The target was an Mrr N-terminal domain-containing protein from Maridesulfovibrio ferrireducens.

Target sequence: MINTPKFYDLMTPVLRVLESLGGSANILEITEHIVNHLYLTEKAAKYLNNPGRTHQTKLECRIYHANKYLCCYGVLEEIEPDIWGLTDKYEPGMIVTHDHIIKAAMEKLTA

Starting nanobody, numbered sequentially along the chain: QVQLQESGGGLVQPGGSLRLSCAASGSISSDDTMGWYRQAPGKQREPVAISFSSGSTEYAEPVKGRFTISRDNAQNKVYLQMNSLKPEDTAVYYCWLFEPDKFRISWGQGTQVTVSS

Modelled complex:
Amino acid sequence: MINTPKFYDLMTPVLRVLESLGGSANILEITEHIVNHLYLTEKAAKYLNNPGRTHQTKLECRIYHANKYLCCYGVLEEIEPDIWGLTDKYEPGMIVTHDHIIKAAMEKLTA
Amino acid sequence: QVQLQESGGGLVQPGGSLRLSCAASGSISSDDTMGWYRQAPGKQREPVAISFSSGSTEYAEPVKGRFTISRDNAQNKVYLQMNSLKPEDTAVYYCWLFEPDKFRISWGQGTQVTVSS
């Protein structure tokens, strides 16, 4: 089976990639750099999310979900449609934990 | 779609105990988080306890040391053991489920807990 990283394994990598890209990027740029950052195989990187209905890869979909959680946590924002940028809450080298990200998302959804 | 059903609420004297349970009727992922909120009349819903999929738990300060959340993963149930109950604990208690893969929270219908002196 193709072993695409889960969204909670992509959150810190997204932050690292955005640091290296100057603080913002679109989803395709983030995805391309994630492939290199995590040493993903070409097969894992190109696996389609919903074959026959979309050209979106499963990895792109999971990175999008990771971005939404990072936005809930406050370290990421969608500056414009499909332009994702680090906020001033972000500190270089920051590690985000799964439990705290989930808690932040729940607080946003229940406010 | 997951549906949540609470049970175990009722009327209890101060200092008493109750055990709430919540059953999910749909599929639950091992990545899902479950917990309890409560709402007193005329007040905002407030968190009570969280059982993360990681196995970690958190409690609201007013209930810490008195309430215990537990989870039966095989049965997709969550429980809230409430000890040393106080009149201030009187509320409707809601079970909830957060599905991270769907970015979605689901609520139960609530069960009334009344602590009367």

All structures and binding effects described here were predicted by computation, and none was measured.

Round 1 tested Glu58Ala in the binder's CDR2, where the glutamate formed a salt bridge with target Lys103. The mutation was predicted to be damaging. No reliable binding mode emerged, possibly because alanine left the lysine without a charge partner.

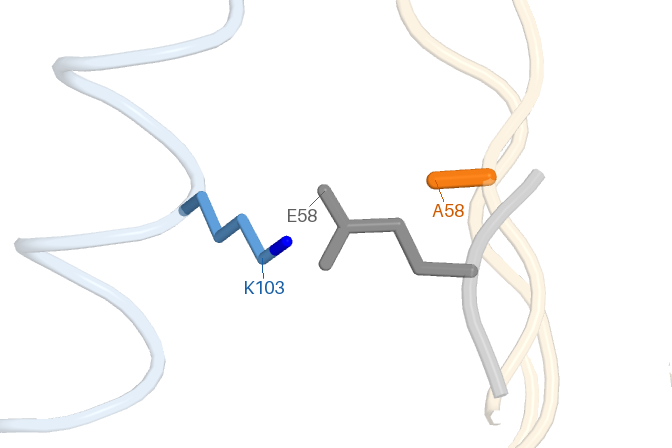
Glu58Ala beside target Lys103, with the old side chain in gray, the new one in orange and target residues in blue. Only one of the repeated predictions is pictured each time, with dashes for its possible hydrogen bonds; the text follows the consensus of the predictions, so the two can differ.

Round 2 applied Phe52Asn/Phe103Leu to the starting design. Phe52 in CDR2 lay against target Asp99 and Ile102, and Phe103 in CDR3 against target Tyr69, Cys72, Ala105 and Leu109. The pair was expected to reduce affinity, and the complex could not be modelled with confidence. Lost nonpolar packing was a plausible cause, though neither mutation could be blamed individually.

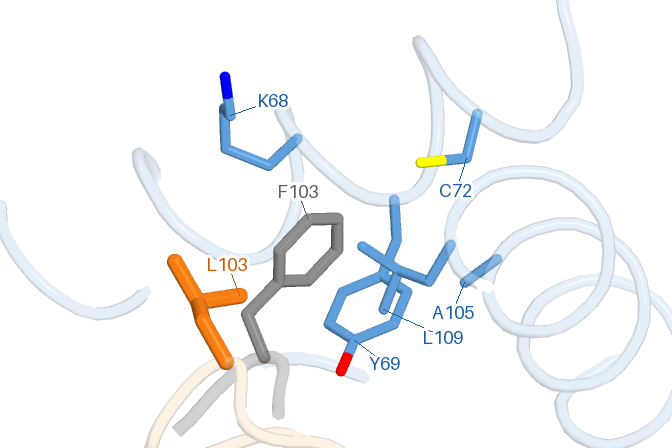
Phe103Leu, overlaid on the earlier pose, with target Lys68, Tyr69, Cys72, Ala105 and Leu109.

In round 3, Phe98Tyr altered a CDR3 ring nestled among target Tyr69, Ile102, Ala105, Met106 and Leu109. It was predicted to be tolerated, and the starting design remained the running best. Tyrosine kept those contacts and added a hydrogen bond to Tyr69, which may only have repaid the cost of taking its hydroxyl out of water.

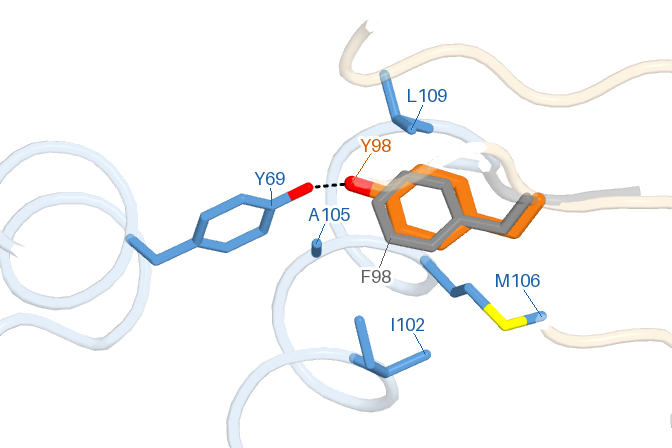
Phe98Tyr among target Tyr69, Ile102, Ala105, Met106 and Leu109.

Round 4 introduced Pro100Glu in CDR3, where proline touched target Phe7 and made a backbone hydrogen bond to target Tyr69. Expected to enhance affinity, this variant became the running best. Glutamate preserved those interactions, reached target Ile102 and hydrogen-bonded to target His98. The new polar contact probably helped outweigh packing lost between binder Asp31 and target Tyr8. Meanwhile, target Met106 exchanged binder Phe98 for Tyr37 as a partner.

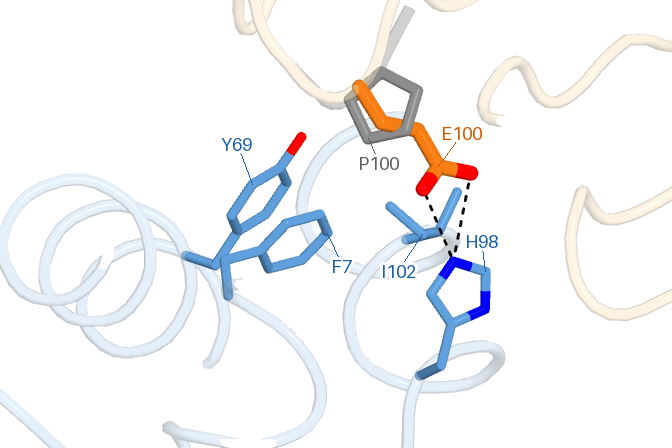
Pro100Glu with target Phe7, Tyr69, His98 and Ile102.

Glu58Asp, in round 5, shortened the acid paired with target Lys103. Predicted affinity was essentially unchanged, so Glu58 stayed. Aspartate maintained the salt bridge, which, alongside the alanine result, suggested that charge mattered more than length.

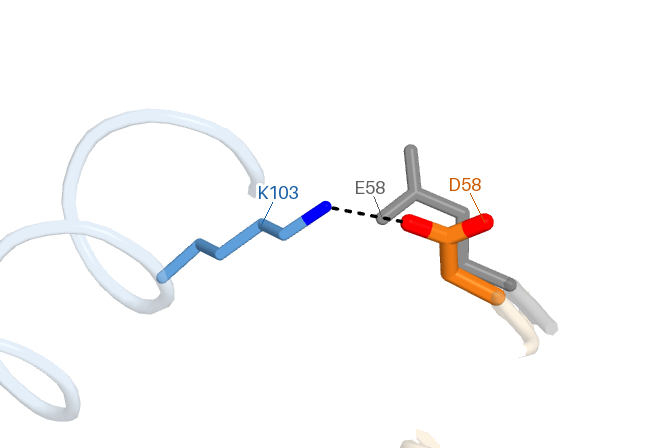
Glu58Asp opposite target Lys103.

Round 6 tried Ser54Arg at a CDR2 serine hydrogen-bonded to target Asp99. The mutation was predicted to be tolerated but was not carried forward. Arginine gave up that bond and leaned on target His98, while binder Glu100 lost its packing there and Phe98 regained target Met106. These changes apparently cancelled out.

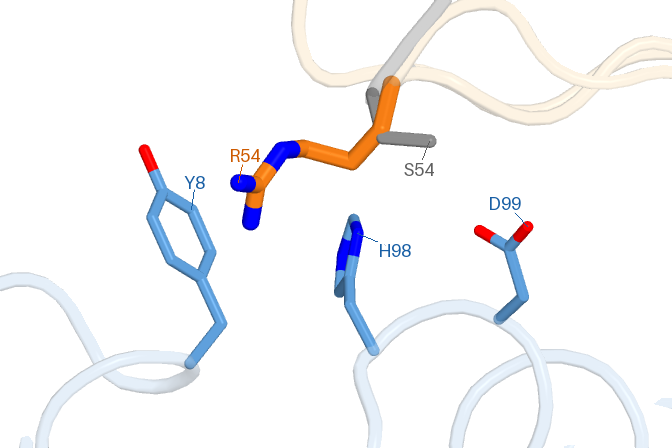
Ser54Arg near target Tyr8, His98 and Asp99.

In round 7, Glu100Ile replaced the glutamate that touched target Phe7 and Ile102 and bonded to target His98. Affinity was expected to be sharply reduced. Isoleucine retained Phe7 and the backbone bond to target Tyr69 but lost His98 and Ile102. Binder Ser54 and Ser56 also lost their hydrogen bonds to target Asp99, so the disturbance seemed to spread into CDR2.

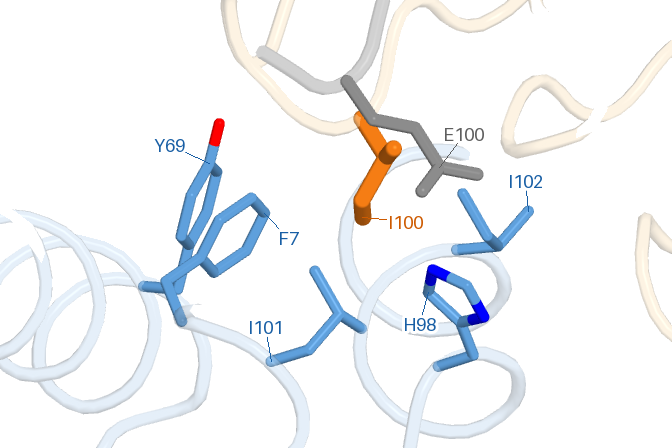
Glu100Ile with target Phe7, Tyr69, His98, Ile101 and Ile102.

Round 8 changed the same partner of target His98 with Glu100His. This was predicted to be damaging, and Glu100 was retained. Histidine still touched target Phe7 and Ile102 and kept the backbone bond, but no longer engaged His98. Polarity alone appeared insufficient, perhaps because a carboxylate is the stronger hydrogen-bond acceptor.

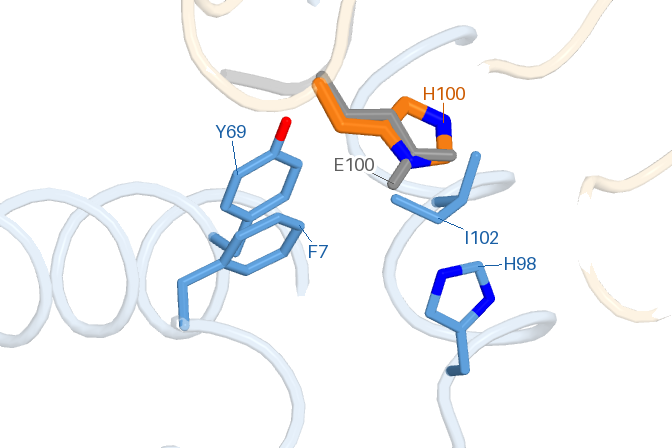
Glu100His with target Phe7, Tyr69, His98 and Ile102.

Phe52Trp, in round 9, enlarged a ring that rested on target Asp99, Ile102 and Lys103 in the running best. It was predicted to be severely damaging. No dependable pose was available to explain why, although the indole may have been too bulky to fit against this helix.

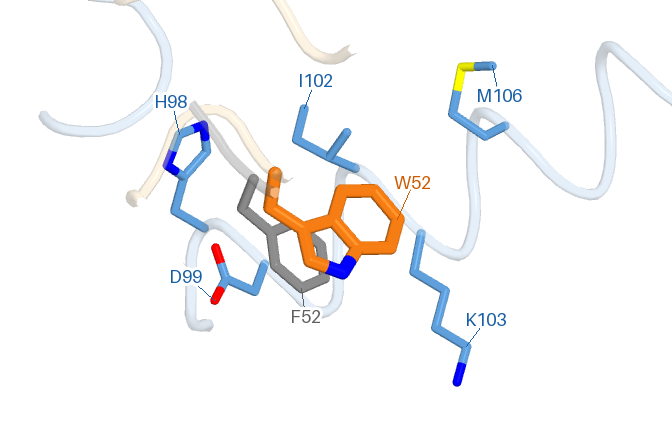
Phe52Trp beside target His98, Asp99, Ile102, Lys103 and Met106.

Round 10 combined Glu100Leu/Phe103Ser. Glu100 had contacted target Phe7, Tyr69, His98 and Ile102, while Phe103 covered target Tyr69, Cys72 and Leu109. Together the mutations were expected to reduce affinity greatly, and the binder's placement became uncertain. Removing a hydrogen-bonding carboxylate and a broad hydrophobic ring probably undermined CDR3, but the effects could not be separated.

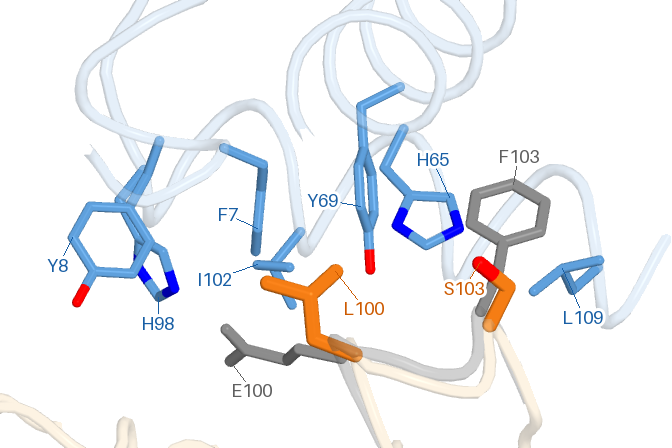
Glu100Leu/Phe103Ser, overlaid on the earlier pose, with target residues including Phe7, Tyr69, His98, Ile102 and Leu109.

Round 11 tested Ser54Thr/Ile105Val. Ser54 bonded to target Asp99, and Ile105 in CDR3 touched target Met106. The combination was predicted to be advantageous and joined Glu100 in the running best. Thr54 kept the hydrogen bond and also met target His98, Val105 contacted target Leu109 as well as Met106, and binder Phe98 regained Met106. A closer fit probably explained the gain, though it could not be assigned to either mutation alone.

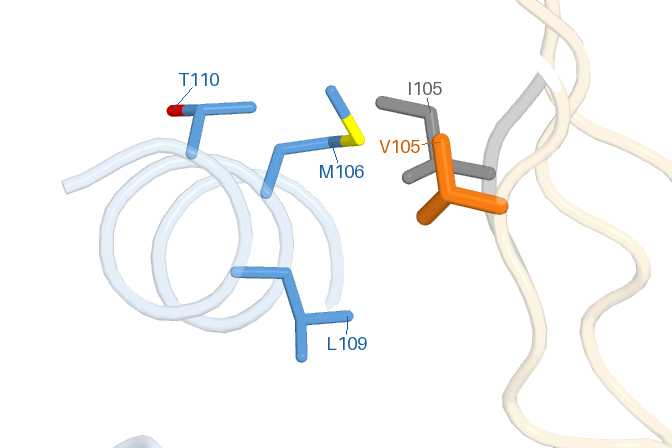
Ile105Val with target Met106, Leu109 and Thr110.

Round 12 repeated Glu58Asp on this new background, where Glu58 still paired with target Lys103. The shorter acid was again predicted to be tolerated, leaving the running best unchanged. The salt bridge persisted, presumably because the flexible lysine could reach either carboxylate.

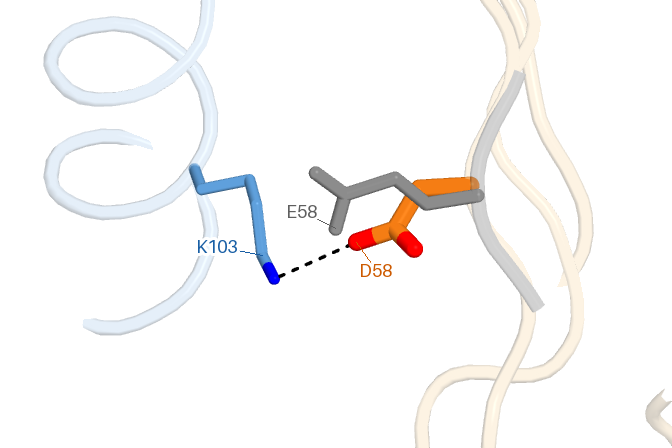
Glu58Asp and target Lys103.

In round 13, Phe52Leu put a smaller aliphatic side chain in place of the ring lying on target Asp99 and Ile102. The mutation was expected to enhance affinity and was adopted into the running best. Leucine sat against target Asp99 and Lys103, and the binder shifted. Its Asp31 reached target Phe7, and its Thr33 and Ile50 reached target Met106. In exchange, binder Thr33 left target Ile102, Tyr37 left Met106, and Ser53 lost a hydrogen bond to target His98. The smaller, still hydrophobic residue may have let CDR1 and CDR2 settle more comfortably.

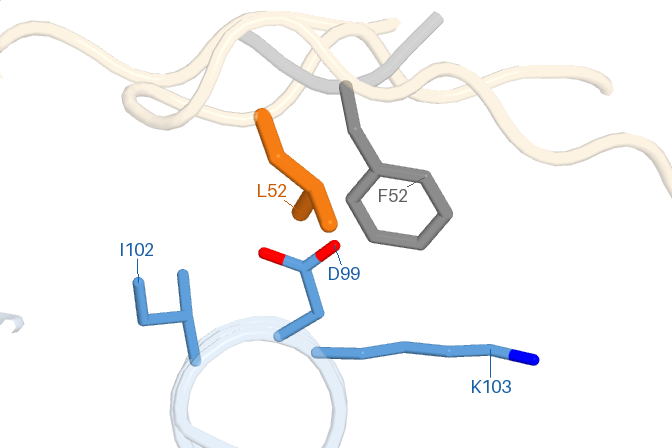
Phe52Leu with target Asp99, Ile102 and Lys103.

Round 14 made Leu52Phe/Phe98Gly, changing the leucine against target Asp99 and Lys103 and the ring against target Tyr69, Met106 and Leu109. Predicted to be highly damaging, the pair was dropped. Phe52 recovered target Ile102, but Gly98 only grazed Met106. Binder Ile50 and Thr54 lost packing, although Glu100 and Asp101 gained backbone hydrogen bonds. The decline seemed larger than simply undoing round 13 would explain, suggesting that the missing Phe98 ring contributed.

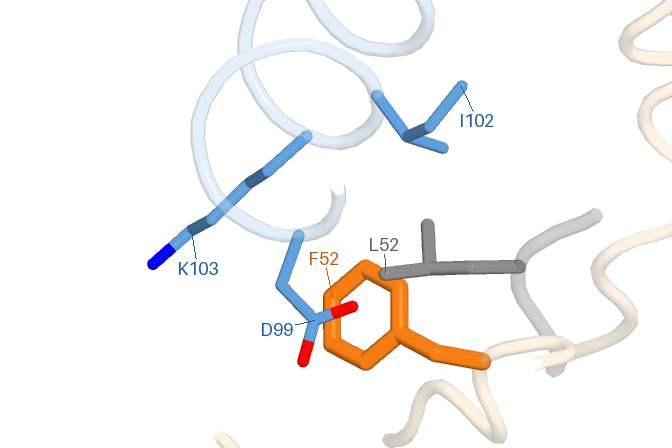
Leu52Phe with target Asp99, Ile102 and Lys103.

Thr33Gln, in round 15, lengthened a CDR1 residue touching target Met106. Little change in affinity was expected, and Thr33 stayed. Glutamine reached target Ile102 as well as Met106, but the cost of ordering a more flexible side chain may have offset the added contact.

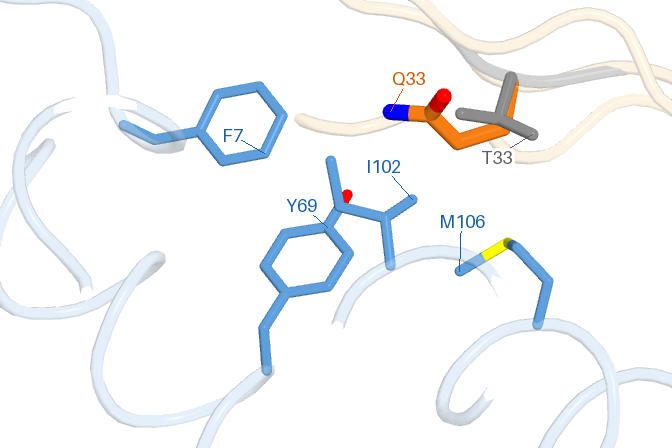
Thr33Gln near target Phe7, Tyr69, Ile102 and Met106.

Round 16 tested Phe98Glu at the ring contacting target Tyr69, Met106 and Leu109. It was expected to reduce affinity substantially. The pose moved, and glutamate left Met106 and Leu109, hydrogen-bonding to target His65 and Tyr69 and pairing with target Lys108. Binder Glu100 and Asp101 gained salt bridges to target Arg62 and Lys58, respectively, while binder Tyr37 lost its hydrogen bond to target Thr110. The new polar interactions apparently could not replace the hydrophobic packing.

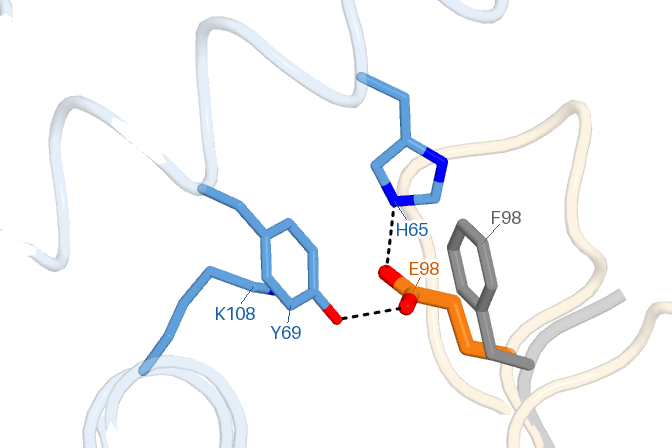
Phe98Glu, with the old binder overlaid on the new pose, beside target His65, Tyr69 and Lys108.

The overall best was the design from round 13, carrying Phe52Leu/Ser54Thr/Pro100Glu/Ile105Val. Together these mutations were expected to enhance affinity greatly over the start, and the interface was modelled with confidence.

Final sequence: QVQLQESGGGLVQPGGSLRLSCAASGSISSDDTMGWYRQAPGKQREPVAISLSTGSTEYAEPVKGRFTISRDNAQNKVYLQMNSLKPEDTAVYYCWLFEEDKFRVSWGQGTQVTVSS

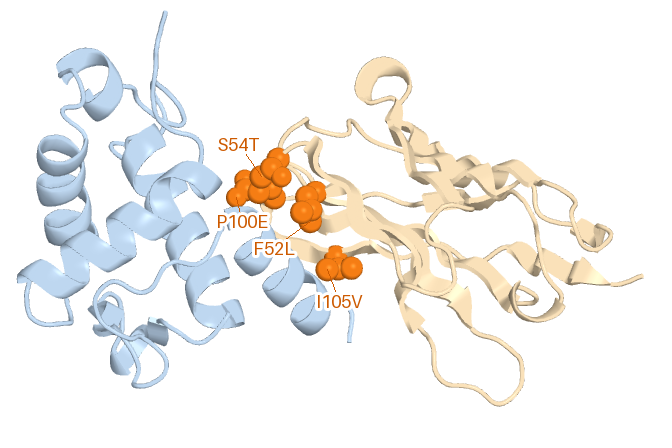
The final complex, with the target in pale blue, the binder in pale orange and side chains that differ from the start as orange spheres.

Against this largely helical site, the predictions favored a hydrophobic core with polar contacts around it. Binder position 98 suited an aromatic ring, Phe or Tyr, over target Tyr69, Met106 and Leu109. Binder Ile50, Trp96, Phe103 and Val105 extended that patch, and framework Tyr37, Arg45 and Trp107 engaged target Thr110, although none of these was tested alone. At binder position 52, leucine was preferred to the larger rings.

Among the binder's polar positions, the predictions favored an acid of either length at 58 for target Lys103. The best design also kept hydroxyls at 54 and 56 for target Asp99, though arginine was tolerated at 54. Glutamate was the best residue tried at 100, where it hydrogen-bonded to a target histidine: His98 at first and His65 in the final pose. The predictions argued against removing the charge at 58, tryptophan at 52, isoleucine or histidine at 100, and glutamate or probably glycine at 98. Replacing Phe103 also looked risky, though that evidence came only from paired mutations.